# Antibody variants against an ArsR family regulator

The target is a DNA-binding transcriptional regulator of the ArsR family, from Alphaproteobacteria.

Target sequence: MAERLSCETANLQARIDEASAFLKKLSNPDRLLICCALCDGERSVRELEDLLGIRQPGLSQQLAELREAGLVSARKAGKQVFYQLADPRVSRFISTMHDLFCS

Starting antibody Fv, numbered sequentially along each chain: VH: QITLKESGPTLVKPTQTLTLTCTFSGFSLRTEPGHPSWIRQPPGKALEWLALIYRFLKNSNNPSLKSRLTVTKDTSKNQVVLTMTNMDPVDTATYYCARAGGWNRFDYWGQGTLVTVSS VL: DIQMTQSPSSLSTSVGDRVTITCRASQGDDINLAWYQQKPGKAPKLLIYEASKLQSGVASRFSGSGSGTDFTFTISSLQPEDVATYFCQQGQRPPLTFGQGTKLEIK

The two are predicted to dock like this:
């Protein structure tokens, strides 16, 4: 259950389990690359495979991990499934990682 | 309102290097989703895609141009730069900056700049 | 690479007529297809994406259909302002490719 009143007095220690779970999901290299790709908009499973070079069934497994954690969501469009970021913290996290490692 | 504007030389001699800049307004290259692209159109001919620029991944360049084509971005200036070496008269075209959304569809375009390659 | 072939290359018809343009991909089975309108001296304008979805702000007389490798673009009732060249484009995989265009004129 999300607390609606905590945003103005944010205390990382009070949210440490949530922060730790977030980091654990994004620590996997393939999941991190998937999130990088989705920062620029939604993508189909085939597009992710082609762009990232992550082979099946590994790609589907990593997408399932991200979806179950609420970090991505999927929509069906005709015969294809499109993924998009579902947690706004992901793009901010990726941006921070880029600043730390690519500056 | 998102706008894109191409700038750079309109006349280039064979063998020279072309450098074009695309300046974005109303869209932050650093923080907003979507990815810039370069597309060209020779007079009377089909559009030819050149590159997609990603925020956090290696750019996707048209392999037919191989090492001639380099694209970079400068988020502090909100600009994307196309560099194409060893220009030839067949490279004469209108060069467009565009923005792609998901599934690589181009929803915003600059006005284009005609680059003529001749002696 | 996926090549896009349009038909016809040019078309001359009357205001109010139904216009149909076709586009075929050389390969693939889930082609992400877009249609663009380009007027002389202007940049292309996106009309249709994902084969059949109308871009925001585009008139409802424009439509698209098809799947696999065969796609159709339709103008239900041609208007004078629709004189332009129309292109299909596949966004499925790089290199992204465009059809050669169909020039539409009014008699």
């Amino acid at each position: 259950m999300a607390e609606r009143l905590s945003c103005e007095t944010a205390n990382l220690q009070a949210r440490i389990d949530e922060a730790s779970a977030f980091l654990k999901k994004l620590s996997n290299p393939d999941r991190l690359l998937i999130c990088c790709a989705l920062c620029d908009g939604e993508r189909s499973v085939r597009e992710l495979e082609d762009l990232l070079g992550i082979r099946q069934p590994g790609l589907s497994q990593q997408l399932a991990e991200l979806r179950e954690a609420g970090l991505v969501s999927a929509r069906k469009a005709g015969k294809q499934v499109f993924y998009q970021l579902a947690d706004p913290r992901v793009s901010r996290f990726i941006s921070t990682m880029h600043d730390l490692f690519c500056s | 309102q998102i706008t894109l504007k191409e700038s750079g030389p309109t006349l280039v001699k064979p063998t020279q290097t072309l450098t074009l800049t695309c300046t974005f307004s109303g869209f932050s290259l650093r923080t907003e989703p979507g990815h810039p692209s370069w597309i060209r159109q020779p007079p009377g001919k089909a559009l030819e895609w050149l590159a997609l620029i990603y925020r956090f991944l290696k750019n996707s360049n048209n392999p037919s141009l191989k090492s001639r084509l380099t694209v970079t971005k400068d988020t502090s200036k909100n600009q994307v730069v196309l560099t194409m070496t060893n220009m030839d008269p067949v490279d004469t075209a209108t060069y467009y900056c565009a923005r792609a959304g998901g599934w690589n569809r181009f929803d915003y375009w600059g006005q284009g700049t005609l680059v003529t390659v001749s002696s | 690479d996926i090549q896009m072939t349009q038909s016809p290359s040019s078309l001359s018809t009357s205001v109010g007529d139904r216009v149909t343009i076709t586009c075929r991909a050389s390969q693939g089975d889930d082609i992400n297809l877009a249609w663009y309108q380009q007027k002389p001296g202007k940049a292309p304008k996106l009309l249709i994406y994902e084969a059949s979805k109308l871009q925001s702000g585009v008139a409802s007389r424009f439509s698209g259909s098809g799947s696999g490798t065969d796609f159709t673009f339709t103008i239900s009732s041609l208007q004078p302002e629709d004189v332009a060249t129309y292109f299909c484009q596949q966004g499925q995989r790089p290199p992204l490719t465009f059809g050669q265009g169909t020039k539409l004129e009014i008699k």

Every statement about binding here rests on computed assessments of predicted structures, not on measurement.

## CDR-H3 and CDR-L3

Problem: What do VH G102->S, VH W103->M and VL Q92->Y do together?

Solution: They are predicted to strengthen binding. VH S102 rests against target E42, which glycine only grazes. VH M103 keeps target F82 but gives up S44 and Q80, while VL Y92 lies against target R46 and Q80 and hydrogen-bonds to R46. No replacement can be credited alone, and all three are carried forward.

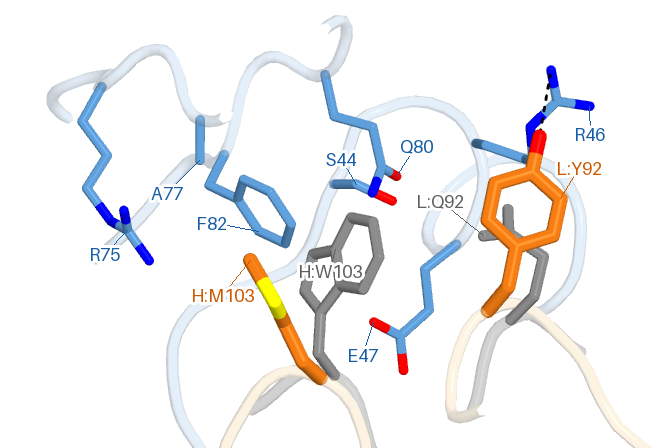
VH W103->M and VL Q92->Y near target R46, Q80 and F82, with old side chains gray, new ones orange and target residues blue. Throughout, dashed lines are the polar contacts of just the one model drawn; the text counts only contacts that most of the models share.

## CDR-H2 and CDR-H1

Problem: How does VH R55->G compare with the best design so far?

Solution: It is predicted to weaken binding greatly and is dropped. Glycine keeps the backbone hydrogen bond to target D40, but loses arginine's salt bridge and packing there and its hydrogen bond to the target C39 backbone. A long side chain probably helps seat this loop.

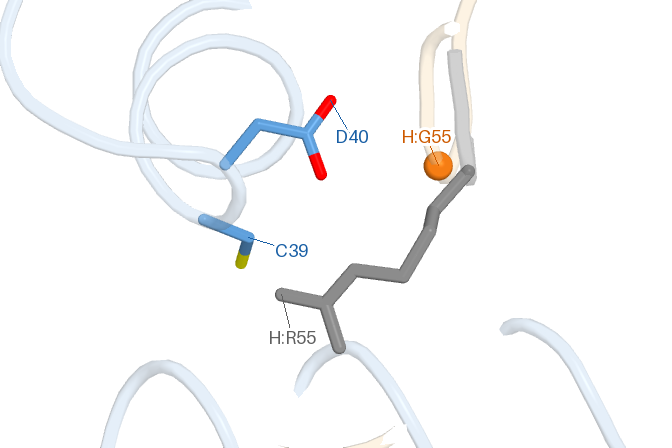
VH R55->G beside target C39 and D40.

Problem: What follows from VH Y54->F?

Solution: The replacement is predicted to be neutral, and tyrosine stays. Either ring rests on target L51, suggesting that the hydroxyl adds little here.

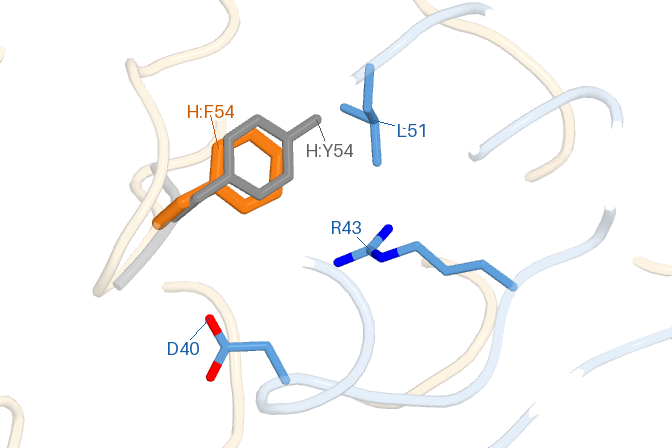
VH Y54->F with target D40, R43 and L51.

Problem: What is the effect of VH E32->D?

Solution: Predicted binding is essentially unchanged, so glutamate remains. Both acids only skim target D40, leaving little contact for a shorter side chain to alter.

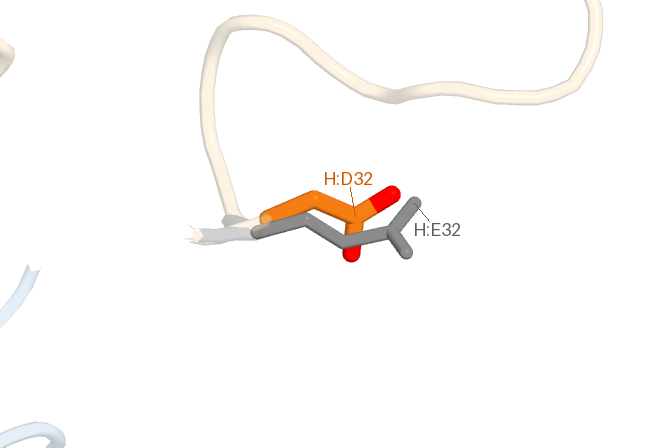
A close view of VH E32->D.

## Loops facing target D40 and R46

Problem: How does a variant with VH R55->K, VH S102->R and VL Y92->D fare?

Solution: It is predicted to be deleterious and is set aside. VH K55 keeps the salt bridge to target D40 but loses the hydrogen bond to C39. VH R102 pairs with target E42, yet brings positive charge near target R75. VL D92 trades tyrosine's packing for a salt bridge to target R46. The new charge pairs may not repay the repulsion and lost packing.

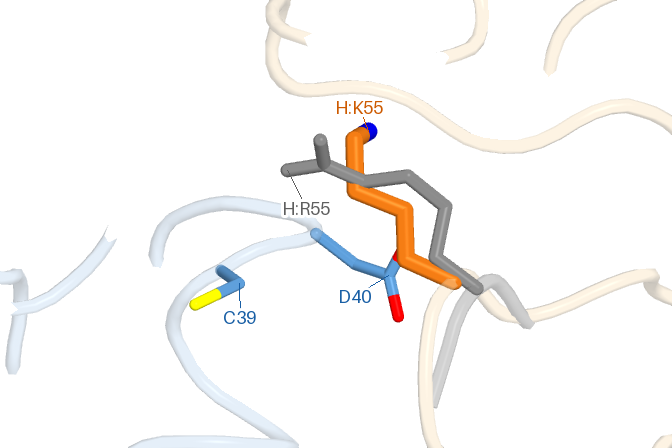
VH R55->K next to target C39 and D40.

Problem: What happens with VH P33->L, VH Y54->F and VL Y92->R?

Solution: Binding is predicted to weaken, and none is kept. VH L33 reaches target G41 as well as D40, and VH F54 still meets target L51. VL R92 forms a salt bridge with target D50, but puts a like charge beside target R46 where tyrosine packs and hydrogen-bonds. Since VH Y54->F appears neutral alone, suspicion falls on the other two.

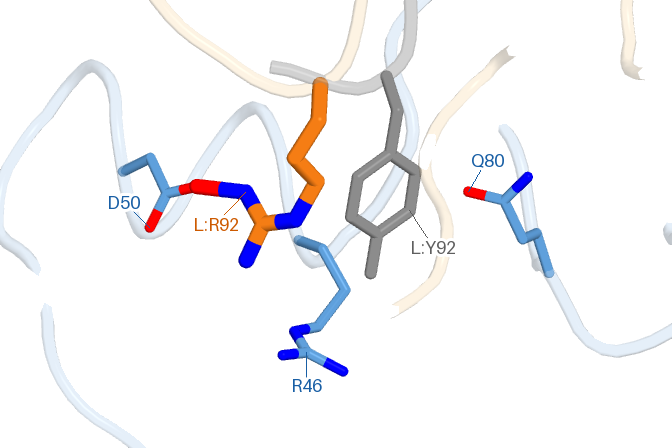
VL Y92->R among target R46, D50 and Q80.

## CDR-L1 and CDR-L2

Problem: What comes of combining VH P33->N, VL I31->Y and VL N32->D?

Solution: This combination is predicted to weaken binding and is discarded. VH N33 still touches target D40, though nearby VH H35 loses target D40 and R43. VL Y31 finds no lasting partner, whereas isoleucine sits against target A77. VL D32 retains the hydrogen bond to target Q80 and adds a salt bridge to R46, apparently too little compensation.

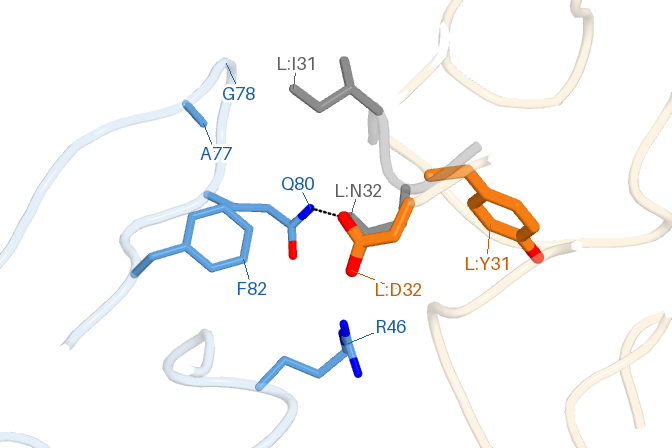
VL I31->Y and VL N32->D near target R46, A77 and Q80.

Problem: How do VH P33->Y, VL D30->K and VL R93->L affect the design?

Solution: They are predicted to be strongly deleterious and are not adopted. Beforehand, VH P33 rests on target D40, VL D30 hydrogen-bonds to target Q80, and VL R93 pairs with target D50. The variant cannot be placed reliably on the target, so its new contacts, and the cause of the decline, are unknown.

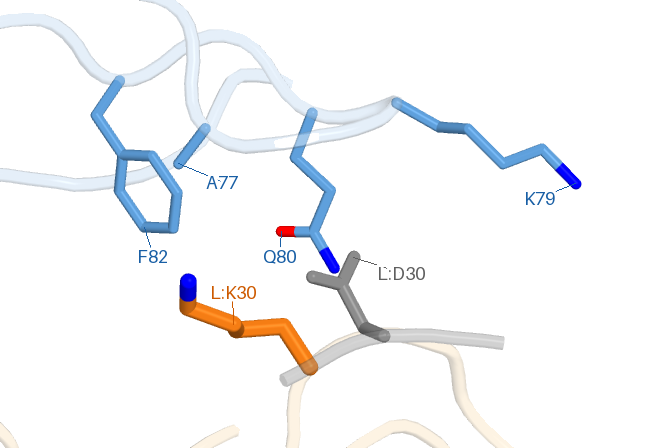
VL D30->K with target A77, K79, Q80 and F82.

Problem: What does VL E50->N do alone?

Solution: Weaker binding is predicted, so glutamate stays. Asparagine escapes the like charge of target E42 but forfeits the salt bridge to target R75, and VL N32 loses its hydrogen bond to target Q80. Negative charge may be useful in this neighborhood, where target R75 and VL K53 are both positive.

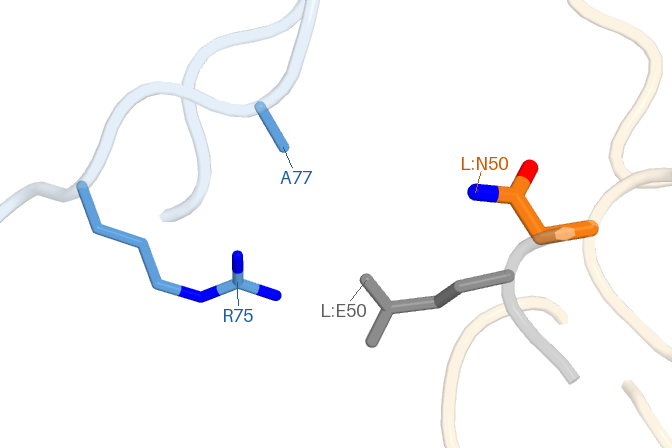
VL E50->N beside target R75 and A77.

## VH loops along the target helices

Problem: What results from VH L57->F, VL D29->E and VL Y92->L?

Solution: The set is predicted to be deleterious and is left behind. VH F57 adds target C36 to leucine's contacts with A37, L51 and L52. The salt bridge from VL position 29 moves from target K79 to R46. VL L92 only brushes target R46 and cannot supply tyrosine's hydrogen bond, a plausible cost that this variant does not isolate.

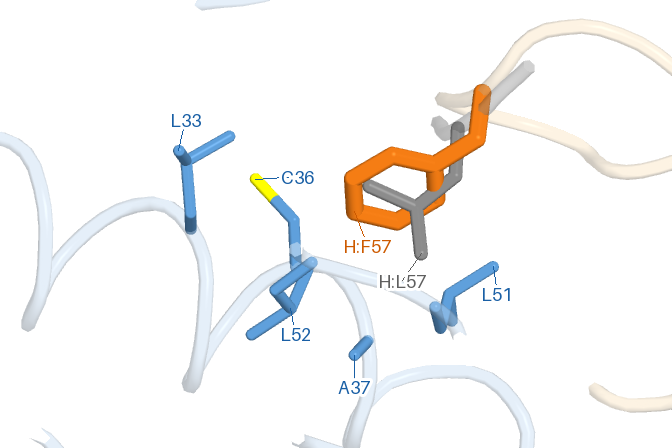
VH L57->F among target C36, A37, L51 and L52.

Problem: How does the design respond to VH H35->P?

Solution: Proline is predicted to strengthen binding greatly and joins the best design so far. It stays against target D40 while giving up histidine's hydrogen bond to target R43. VH Y54 now meets target D40 and VH S102 hydrogen-bonds to target E42, although VH R55 loses its salt bridge. These exchanges hardly explain so large a gain; proline may hold CDR-H1 in a favorable shape.

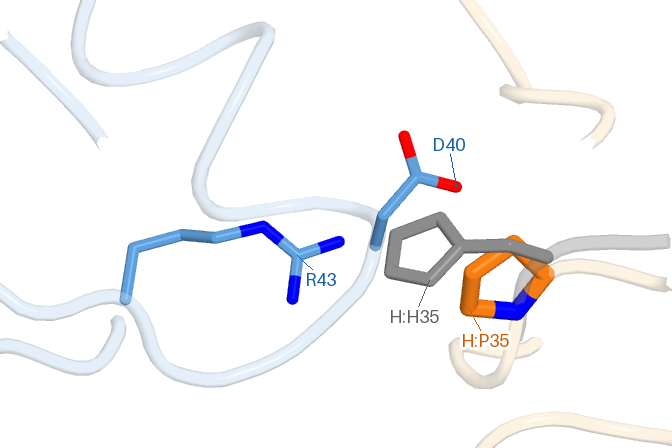
VH H35->P near target D40 and R43.

Problem: What is expected of VH G34->N, VH S102->H and VL D30->Q?

Solution: Binding is predicted to weaken sharply, and the variant is rejected. VH N34 loses glycine's backbone-to-backbone hydrogen bond with target D40, perhaps because glycine adopts the required shape more easily. VH H102 still touches target E42, and VL Q30 target K79 and Q80, but neither keeps its predecessor's hydrogen bonding. Any of these losses could contribute.

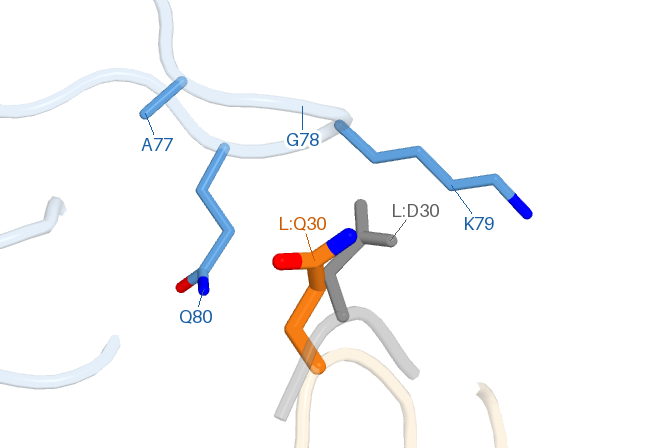
VL D30->Q alongside target A77, G78, K79 and Q80.

Problem: Where do VH R30->K, VH L57->P and VH S102->P lead?

Solution: Together they are predicted to be highly deleterious, so none is retained. VH K30 loses the salt bridge to target D99, and VH P102 the hydrogen bond to target E42. VH P57 keeps target L52 but swaps A37 for L51, while neighboring VH F56 leaves target C39 and S95. The backbone constraints of proline may distort these loops.

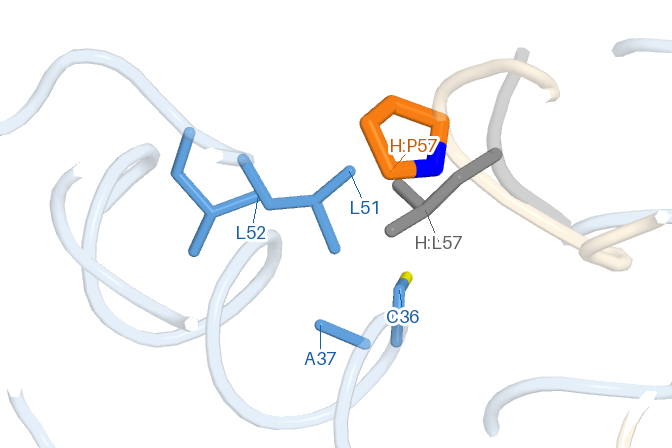
VH L57->P with target C36, A37, L51 and L52.

## Around target D40 and the R75–F82 stretch

Problem: What is the joint effect of VH P33->H, VL N32->T and VL E50->D?

Solution: The variant is predicted to be neutral and is not carried forward. VH H33 touches target G41 in addition to D40. VL T32 loses the hydrogen bond to target Q80, and VL D50 stays acidic but no longer bridges to target R75. Either these contacts matter little or the gains and losses cancel.

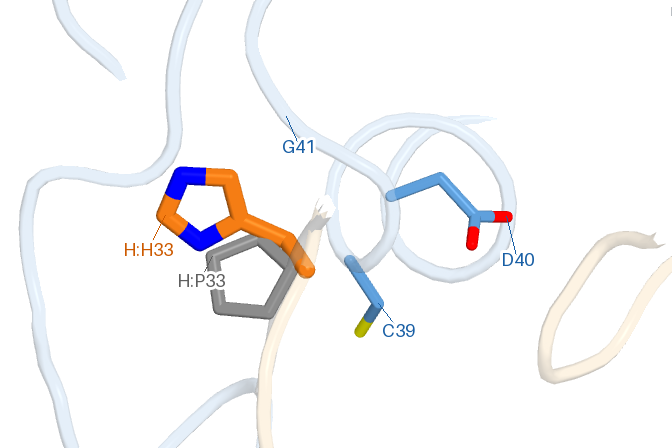
VH P33->H beside target C39, D40 and G41.

Problem: How does VL D30->S fare?

Solution: It is predicted to leave binding about the same, and aspartate stays. Serine merely grazes target Q80, giving up hydrogen bonds to that residue and to the target K79 backbone. Those bonds seem to be worth less than the structure suggests.

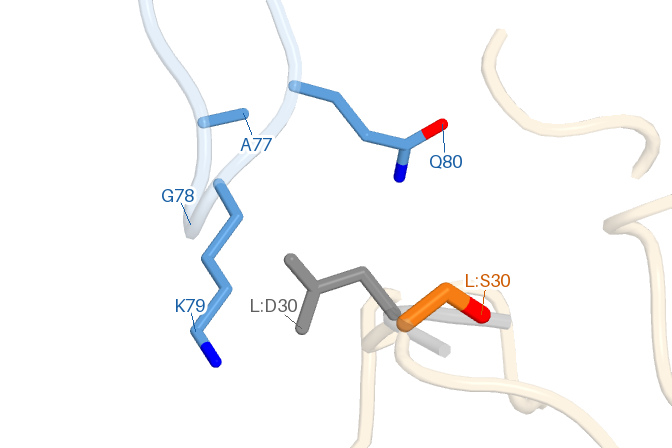
VL D30->S near target G78, K79 and Q80.

Problem: What do VH R55->K, VL D29->F and VL E50->D produce?

Solution: This variant is predicted to be beneficial, and all three replacements are kept. VH K55 preserves packing against target C39 and D40 and the backbone hydrogen bond to D40, though not the bond to C39. VL F29 and VL D50 make no lasting contact, surrendering salt bridges to target K79 and R75, respectively. Meanwhile VL D30 gains contact with target G78 and further hydrogen bonding to Q80. CDR-L1 may settle better, but the contacts do not single out a cause.

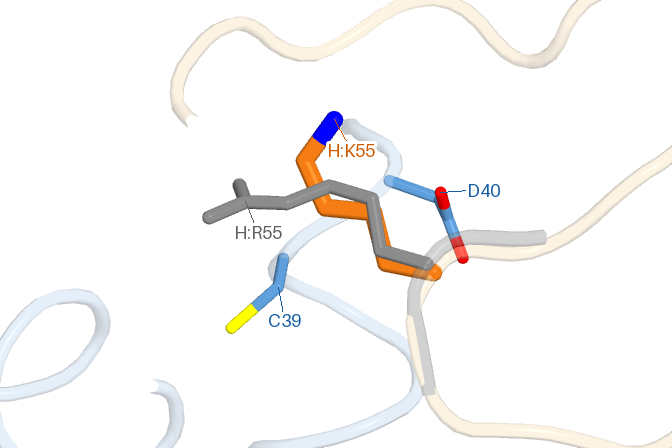
VH R55->K with target C39 and D40.

Problem: What happens on introducing VH P33->N, VH M103->H and VL Y92->Q?

Solution: They are predicted to weaken binding severely and are dropped. VH N33 still meets target D40, but adjacent VH G34 loses its backbone bond there. VH H103 keeps target F82 and hydrogen-bonds to target E42, while VH S102 loses its own bond to E42. VL Q92 gives up tyrosine's packing and hydrogen bonding with target R46. The damage may be spread over several loops.

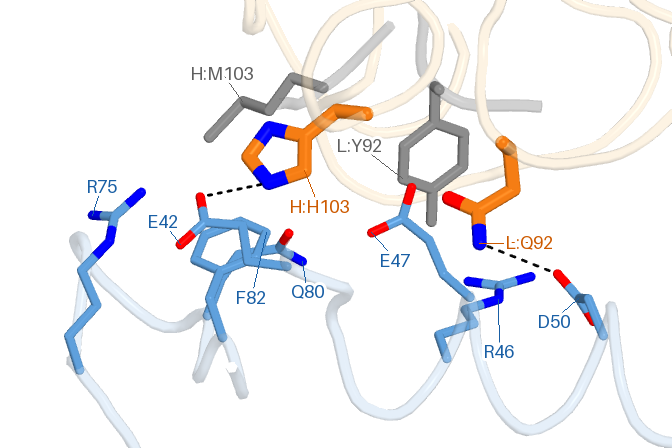
VH M103->H and VL Y92->Q among target E42, R46, Q80 and F82.

## The whole interface

The best design overall carries VH H35->P, R55->K, G102->S and W103->M, with VL D29->F, E50->D and Q92->Y. Its interface is modelled with confidence, and it is predicted to bind far more strongly than the starting Fv.

Final sequence: VH: QITLKESGPTLVKPTQTLTLTCTFSGFSLRTEPGPPSWIRQPPGKALEWLALIYKFLKNSNNPSLKSRLTVTKDTSKNQVVLTMTNMDPVDTATYYCARAGSMNRFDYWGQGTLVTVSS VL: DIQMTQSPSSLSTSVGDRVTITCRASQGFDINLAWYQQKPGKAPKLLIYDASKLQSGVASRFSGSGSGTDFTFTISSLQPEDVATYFCQQGYRPPLTFGQGTKLEIK

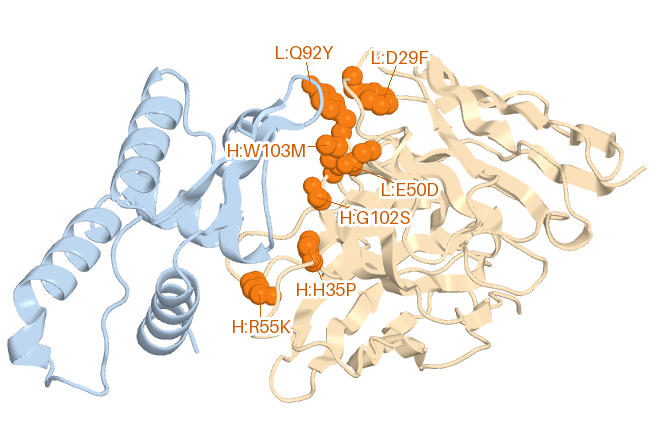
The final complex, with the target pale blue, the binder pale orange and side chains that differ from the start as orange spheres.

Around target C39 and D40, the predictions favor glycine at VH 34, proline at VH 35 and a long, basic side chain at VH 55. That proline is the only replacement with a predicted gain on its own. The neighboring hydrophobic surface suits an aromatic ring at VH 54 and leucine at VH 57. VH F56 lies against target C36, C39, I94, S95 and H98, although no variant tests it.

Elsewhere, the favored design places a small hydrogen-bonding serine at VH 102 by target E42, methionine at VH 103 on target F82, and isoleucine at VL 31 on target A77. Tyrosine at VL 92 offers target R46 both a ring and a hydroxyl; every variant replacing it is predicted to bind more weakly, though always alongside other changes. An acid appears preferable at VL 50, even without a salt bridge, while VL 30 accepts aspartate or serine.

The predictions argue against glycine at VH 55 and asparagine at VL 50 and, less certainly, against prolines at VH 57 and 102 or lysine at VL 30. Overall, they favor preserving packing and backbone hydrogen bonds around target D40 and R46 over adding salt bridges.